Target, a nucleotidyltransferase domain-containing protein from Pseudomonadota: MIDVTPSELSLVQTILHAGLPPAHVFVFGSRSKGTAKPASDLDLAVDAGAALNFDVMAHLAAAFEEAPLPYNIDIVDLNAISPEFRALIDAHKIALPGFE

Starting nanobody, numbered sequentially along the chain: EVQLVESGGGVVQPGGSLRLSCAASGFTFRRYLMYWYRQAAGIERELIASILKEGLATYVKSVKGRFTISRDNSENTMYLQMNSLRAEDTGLYYCAKNANLFGSVKVIVEGAVDYWGQGTLVTVSS

Here is the predicted structure of the unmutated complex.
């Protein structure tokens, strides 16, 4: 279960649809494990089949910075990390609705 | 000003143990992926362990099973427990902070470091 409100989820989905190529997106960290506090980060992991270019990530960062969300967004590109780090994320990740 | 201060290094015999500490200040420690690196004489620093905000950890093969990275977010401190030490573990051990690339939205790049500690020397010799 992903620990975000329906309005927060809708806003996150809208930003991701506008900014990403076709991709799987996951939540990991405290909001995927039910241990989140109100100000906890939202940790997102993205798998677009290949590493995302810097401009895509910069545009996403700018969009999330402007969004009226009550927490910070962390974004990890699953195609730009070591297999060991990916395995850590994979063990706890939950698919973001709409990005399965 | 970000500061990372390592301690706990020393001289130990092969098979021995040491516990390193990294005291962090000047940033919100609990939000960041943290690393231990080491540097033997004449080679580049190598990443040896990484720890996520929640305490989950990865290790390079040469230390896996012997070293344990941990963190106490309430004390802004990261640790490295080193057991079964070998001569090849000799070197300077550095605490490192993952870089923040985009203001309040953070893009996590594994092994990207923006601040280093000064290092603590570990010598494994008989």
């Amino acid at each position: 279960m992903i620990d975000v409100t329906p309005s927060e989820l809708s806003l996150v989905q809208t930003i991701l649809h506008a900014g990403l190529p076709p991709a799987h997106v996951f939540v990991f960290g405290s909001r995927s494990k039910g241990t989140a506090k109100p100000a906890s980060d939202l940790d997102l992991a993205v798998d677009a089949g290949a590493a995302l270019n810097f401009d895509v990530m910069a545009h996403l960062a700018a969009a999330f910075e402007e969004a009226p969300l009550p927490y910070n967004i962390d974004i990890v590109d699953l195609n730009a990390i070591s297999p060991e780090f990916r395995a850590l994320i994979d063990a706890h990740k939950i698919a973001l609705p709409g990005f399965e | 000003e970000v500061q990372l201060v390592e301690s706990g290094g020393g001289v130990v015999q092969p098979g021995g143990s040491l516990r390193l500490s990294c005291a962090a200040s000047g940033f919100t420690f609990r939000r960041y992926l943290m690393y231990w690196y080491r540097q033997a004489a004449g080679i580049e620093r190598e990443l040896i362990a990484s720890i996520l905000k929640e305490g989950l950890a990865t290790y390079v093969k040469s230390v896996k099973g012997r070293f344990t990275i941990s963190r106490d977010n309430s004390e802004n401190t990261m640790y490295l427990q080193m057991n079964s030490l070998r001569a090849e573990d000799t070197g300077l051990y550095y605490c490192a902070k993952n870089a923040n690339l985009f203001g309040s939205v953070k893009v996590i790049v594994e092994g990207a470091v923006d601040y280093w500690g000064q290092g603590t020397l570990v010598t494994v010799s008989s």

All structures and binding outcomes here come from computation, and none has been measured.

## Step 1: R31L and L56R

The R31L/L56R variant should bind less tightly than the starting design. Binder Arg31 had formed a salt bridge with target Asp41, while Leu56 lay against target Leu88. The variant has no reliable placement, but removing a paired charge or bringing a new one to a hydrophobic patch could each be costly.

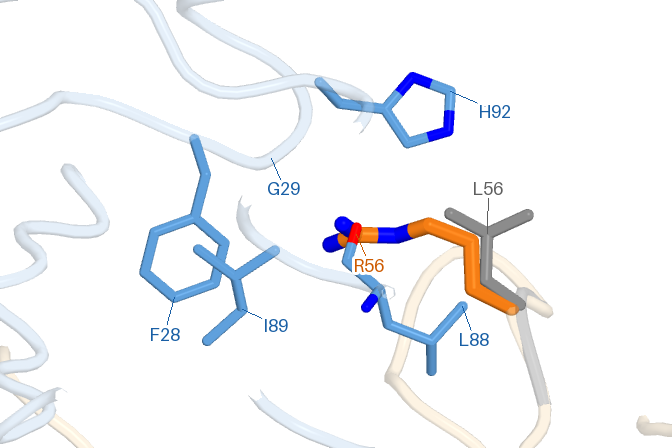
L56R, overlaid on the earlier pose, near target Phe28, Leu88 and His92, with the old side chain gray, the new orange and target residues blue. Each close-up shows one of several predicted models, with close polar atoms joined by dashes; a bond that most other predictions lack is treated as absent in the text.

## Step 2: T58S and F102W

T58S and F102W modify the binder next, and its predicted affinity falls. Thr58 had touched target Glu84 and Leu88, and Phe102 had rested on the target helix bearing Phe54, Ala58 and Ala61. Serine lacks threonine's methyl and tryptophan may be too broad, though the new complex is too uncertain to tell.

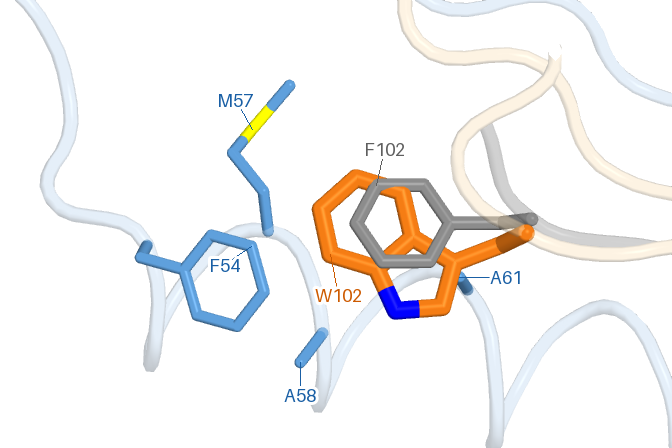
F102W beside target Phe54, Met57, Ala58 and Ala61.

## Step 3: L33N, S104T and V107Y

Together, L33N, S104T and V107Y decrease the computed affinity. Leu33 had met target Phe85 and Val107 target Met57, while Ser104 only grazed the surface. No dependable pose emerges, perhaps because polar asparagine or bulky tyrosine suits those hydrophobic contacts poorly.

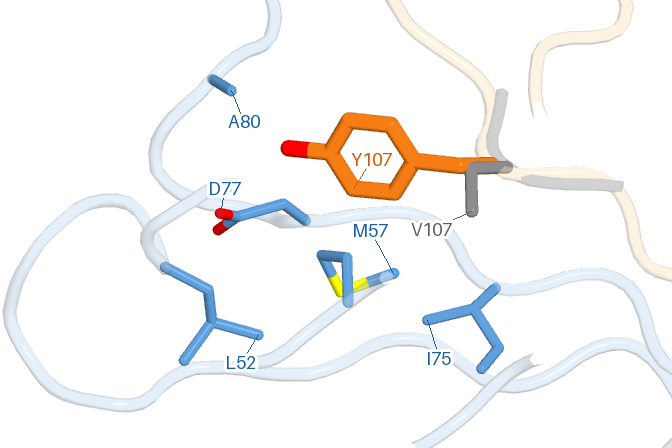
V107Y with target Met57, Ile75, Asp77 and Ala80.

## Step 4: F102L and I108F

The F102L/I108F variant is expected to bind more weakly than the start, still the best design so far. Ile108, in CDR3, had paired its backbone with target Ile75 and set its side chain against target Val76 and Phe85. A ring might crowd that spot, or Leu102 might cover less of the target helix, but the variant cannot be placed with confidence.

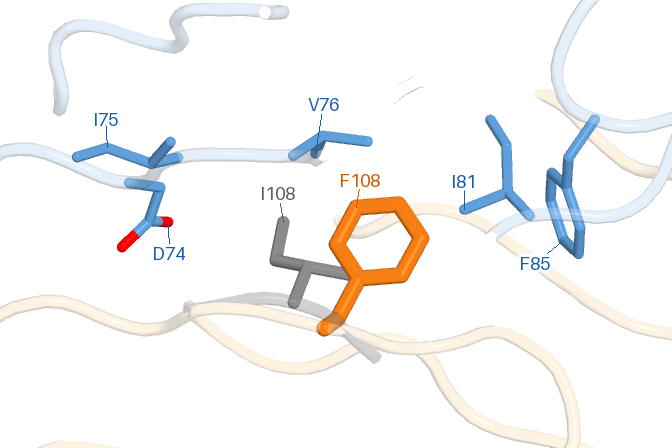
I108F among target Ile75, Val76, Ile81 and Phe85.

## Step 5: G55E and K106V

With G55E and K106V, predicted affinity rises sharply, and both replacements are carried forward. In CDR2, Gly55 had no lasting contact, whereas Glu55 forms a salt bridge with target Lys33. Val106 gives up lysine's bridge to target Asp74 but keeps the backbone hydrogen bonds to target Ile73 and Ile75. Valine favors extended backbones and may steady this strand pairing, though either replacement could account for the gain. Nearby, binder Arg30 takes over from Arg31 in bridging target Asp41.

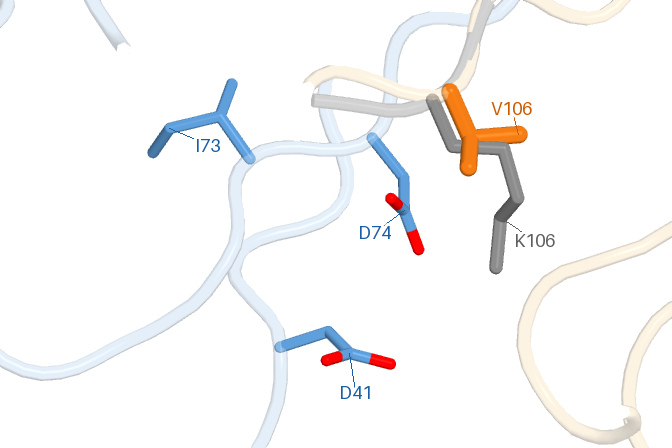
K106V with target Asp41, Ile73 and Asp74.

## Step 6: R31Y and A57Y

The R31Y and A57Y changes greatly decrease modelled affinity relative to the new best design so far. Arg31 had bridged target Asp74 and hydrogen-bonded to the backbone of target Ile73, while Ala57 only brushed target Leu88. The pose is unresolved, as in step 1, hinting that this acidic region needs the arginine.

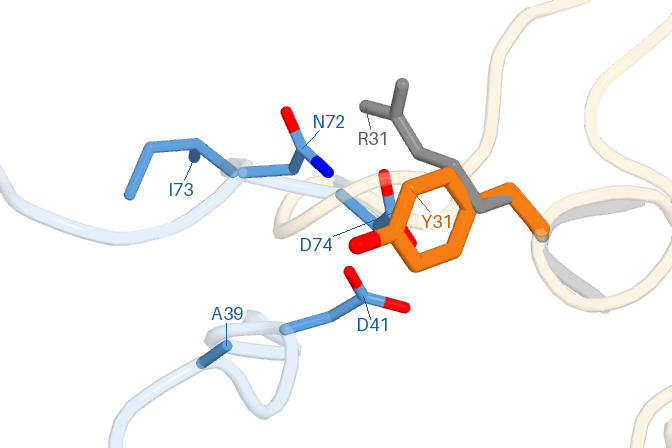
R31Y, overlaid on the earlier pose, near target Asp41, Asn72, Ile73 and Asp74.

## Step 7: L33I and V109G

The L33I/V109G variant should bind far less tightly than the best design so far. Ile33 still meets target Phe85, but Gly109 loses valine's contact with target Ala80. The binder shifts, its Arg30 trading target Asp41 for Asp74. Glycine's flexibility may loosen CDR3.

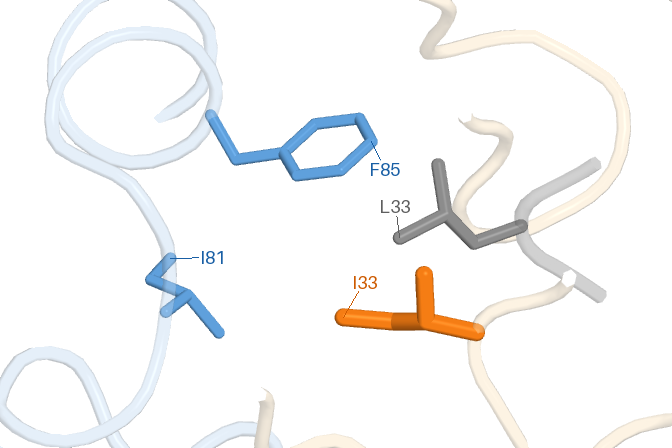
L33I beside target Ile81 and Phe85.

## Step 8: I108V and V109G

When the binder takes I108V and V109G, its computed affinity drops steeply. The pose moves again, and neither position stays in touch with the target, so the backbone bond to target Ile75 and the contacts with target Val76 and Ala80 disappear. Gly109 is the common suspect, although it has not been tested alone.

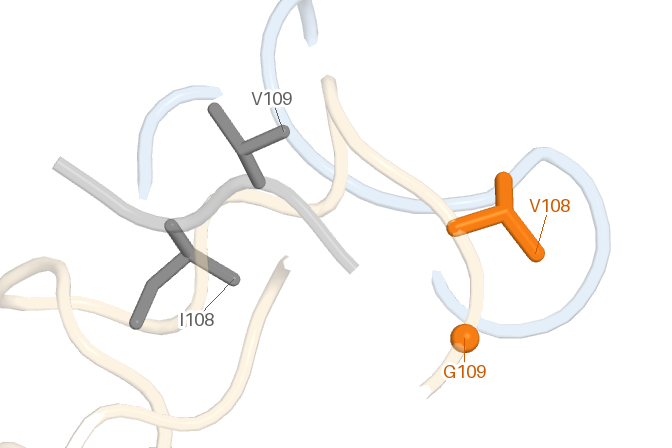
I108V and V109G, with the old binder overlaid on the new pose and no target residue near enough to draw.

## Step 9: L52Y, S104N and V105M

In combination, L52Y, S104N and V105M increase predicted affinity, and all three are kept. Tyr52 retains leucine's contacts with target Phe28 and Phe85 and adds Val76. Met105 keeps target Ala61 and Ile75 while reaching Met57 and Leu60. Asn104 hydrogen-bonds to the backbone of target Ala61 and leans on Glu65, which serine only skimmed. Fuller coverage of hydrophobic surface plausibly outweighs losses elsewhere, including binder Lys53's bridge to target Asp41.

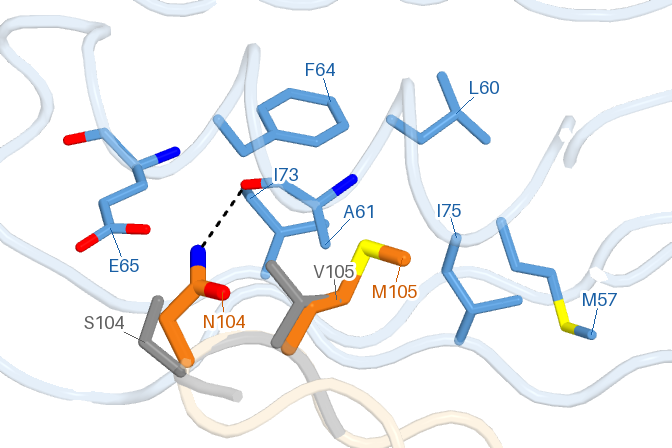
V105M and S104N with target Met57, Leu60, Ala61, Glu65 and Ile75.

## Step 10: V106Y and E110K

The V106Y/E110K variant is predicted to bind much more weakly than the step 9 design. Val106 had hydrogen-bonded through its backbone to target Asp74 and Ile75, and Glu110 had bonded to target Ala80 and Ser82. In the shifted pose, neither new residue holds a contact. Added bulk at one end of this CDR3 segment, or reversed charge at the other, may dislodge it.

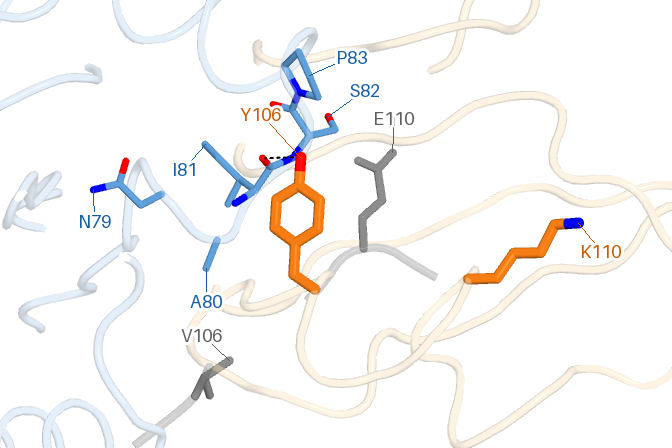
V106Y and E110K, with the old binder overlaid on the new pose, near target Ala80, Ile81 and Ser82.

## Step 11: L56F and I108V

With L56F and I108V, modelled affinity holds roughly steady, and the pair is not adopted. Phe56 extends leucine's contacts with target Phe85 and Leu88 to Phe28, Ile89 and His92. Val108 preserves isoleucine's packing and its backbone bonds to target Ile75 and Asp77, which casts more suspicion on the glycine in step 8.

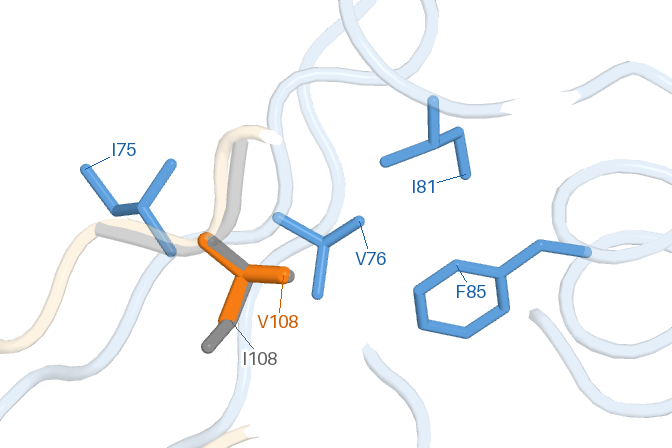
I108V among target Ile75, Val76, Ile81 and Phe85.

## Step 12: Y32I and L56F

The Y32I and L56F changes leave predicted affinity about the same, so the step 9 design stands. Binder position 32 has no consistent contact before or after. Phe56 again gains target Phe28 and Ile89, and the contacts do not explain why this brings no benefit.

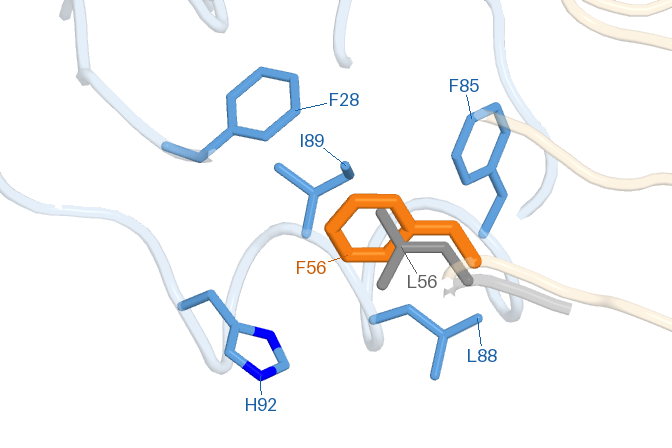
L56F with target Phe28, Phe85, Leu88, Ile89 and His92.

## Step 13: L56F and V109I

The L56F/V109I variant should bind more tightly than the best design so far, and takes its place. Phe56 covers the same patch as in step 11, while Ile109 keeps target Ala80 and reaches Met57. Binder Asn104 loses its hold on target Ala61 and Glu65. Since earlier Phe56 variants merely tied, the extra carbon at 109 may be the difference, alone or together with the ring.

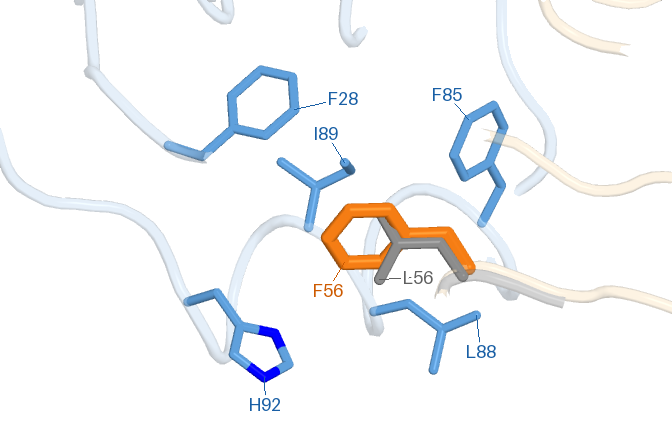
L56F beside target Phe28, Phe85, Leu88, Ile89 and His92.

## Step 14: F56L, V106G and I109V

F56L, V106G and I109V modify the step 13 binder, and its expected affinity falls heavily. The two reversions give up their contacts with target Ile89, His92 and Met57. Gly106 still makes backbone bonds to the target strand, but has no side chain to lay against target Asp74 and may be costlier to hold in place.

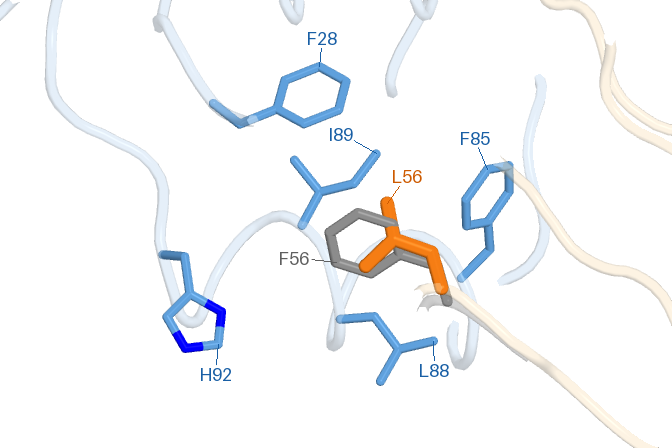
F56L with target Phe28, Phe85, Leu88, Ile89 and His92.

## Step 15: K53Y and V107D

The K53Y and V107D replacements strongly decrease computed affinity. Lys53 had bridged target Asp43, and Val107 had nestled against target Met57 and Ile75. There is no trustworthy pose to inspect, but losing that ion pair and burying a carboxylate are both plausible penalties.

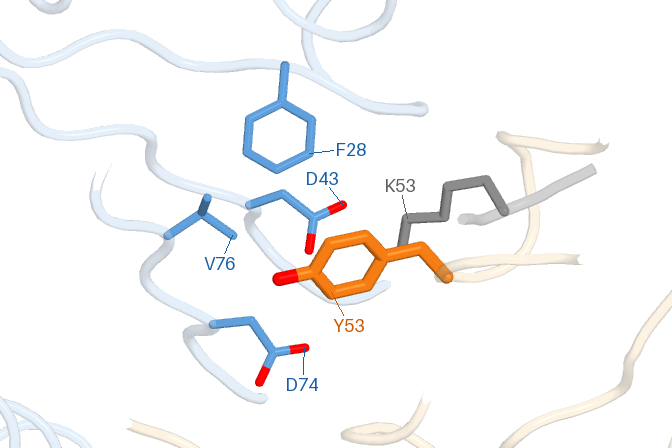
K53Y near target Phe28, Asp43, Asp74 and Val76.

## Step 16: N104S and M105V

The N104S/M105V variant should bind far less tightly than the best design so far. Position 104 is peripheral with either residue, whereas Val105 falls short of target Met57 and Leu60. The shorter hydrophobic reach seems the likelier cause, though binder Arg31 also loses its bridge to target Asp41.

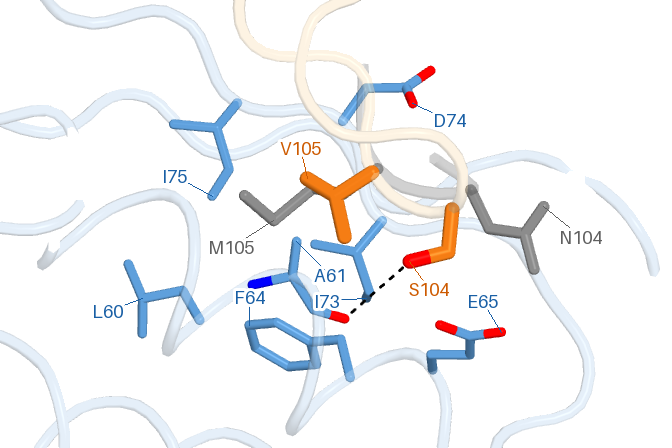
M105V and N104S with target Leu60, Ala61, Glu65, Ile73 and Ile75.

## Step 17: A57L and L101D

With A57L and L101D, predicted affinity stays about level, and neither is kept. Before and after, binder position 57 only brushes target Leu88, and position 101 target Phe54. Both probably lie far enough toward the rim to tolerate these changes.

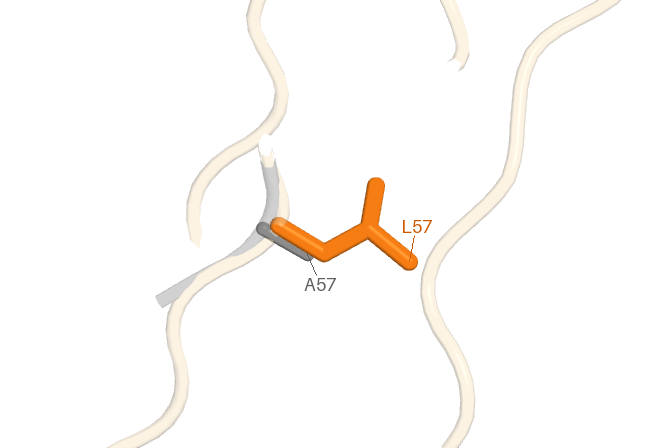
A57L, with no target residue near enough to draw.

## The resulting design

The best design overall comes from step 13. It carries L52Y, G55E, L56F, S104N, V105M, K106V and V109I, and is predicted to bind far more tightly than the start.

Its sequence: EVQLVESGGGVVQPGGSLRLSCAASGFTFRRYLMYWYRQAAGIERELIASIYKEEFATYVKSVKGRFTISRDNSENTMYLQMNSLRAEDTGLYYCAKNANLFGNMVVIIEGAVDYWGQGTLVTVSS

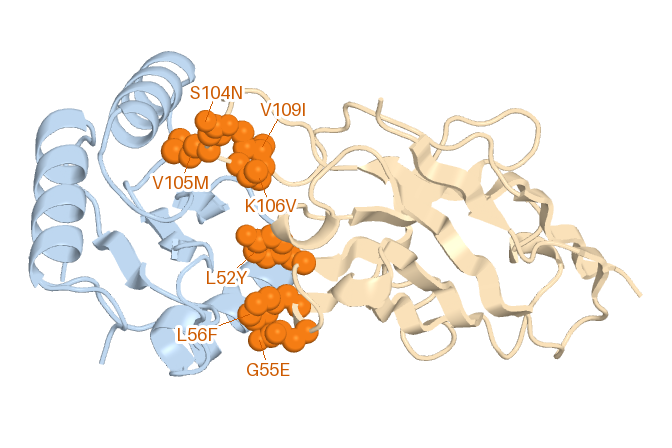
The final complex, target pale blue and binder pale orange, with side chains that differ from the start as orange spheres.

The predictions favor a CDR3 that pairs its backbone, at positions 106 and 108, with the target strand from Asp74 to Asp77. Beta-branched hydrophobic residues suit binder positions 106 to 109, followed by Glu110 to hydrogen-bond with target Ser82. Binder Phe102 and the long Met105 cover the target helix around Met57.

On the target patch formed by Phe28, Phe85 and Leu88, the favored binder residues are Leu33, Tyr52 and a hydrophobic residue at 56. Complementary charges surround these contacts: binder Arg30, Arg31 and Lys53 face the target's cluster of Asp41, Asp43 and Asp74, Glu55 meets target Lys33, and framework Lys64 meets target Glu84.

Because replacements always came in groups, individual preferences remain inferences. With that caution, the predictions disfavor glycine, aromatic bulk or buried charge within binder positions 106 to 109, a shorter side chain at 105, charge reversal at 110, and loss of positive charge at 31 or 53.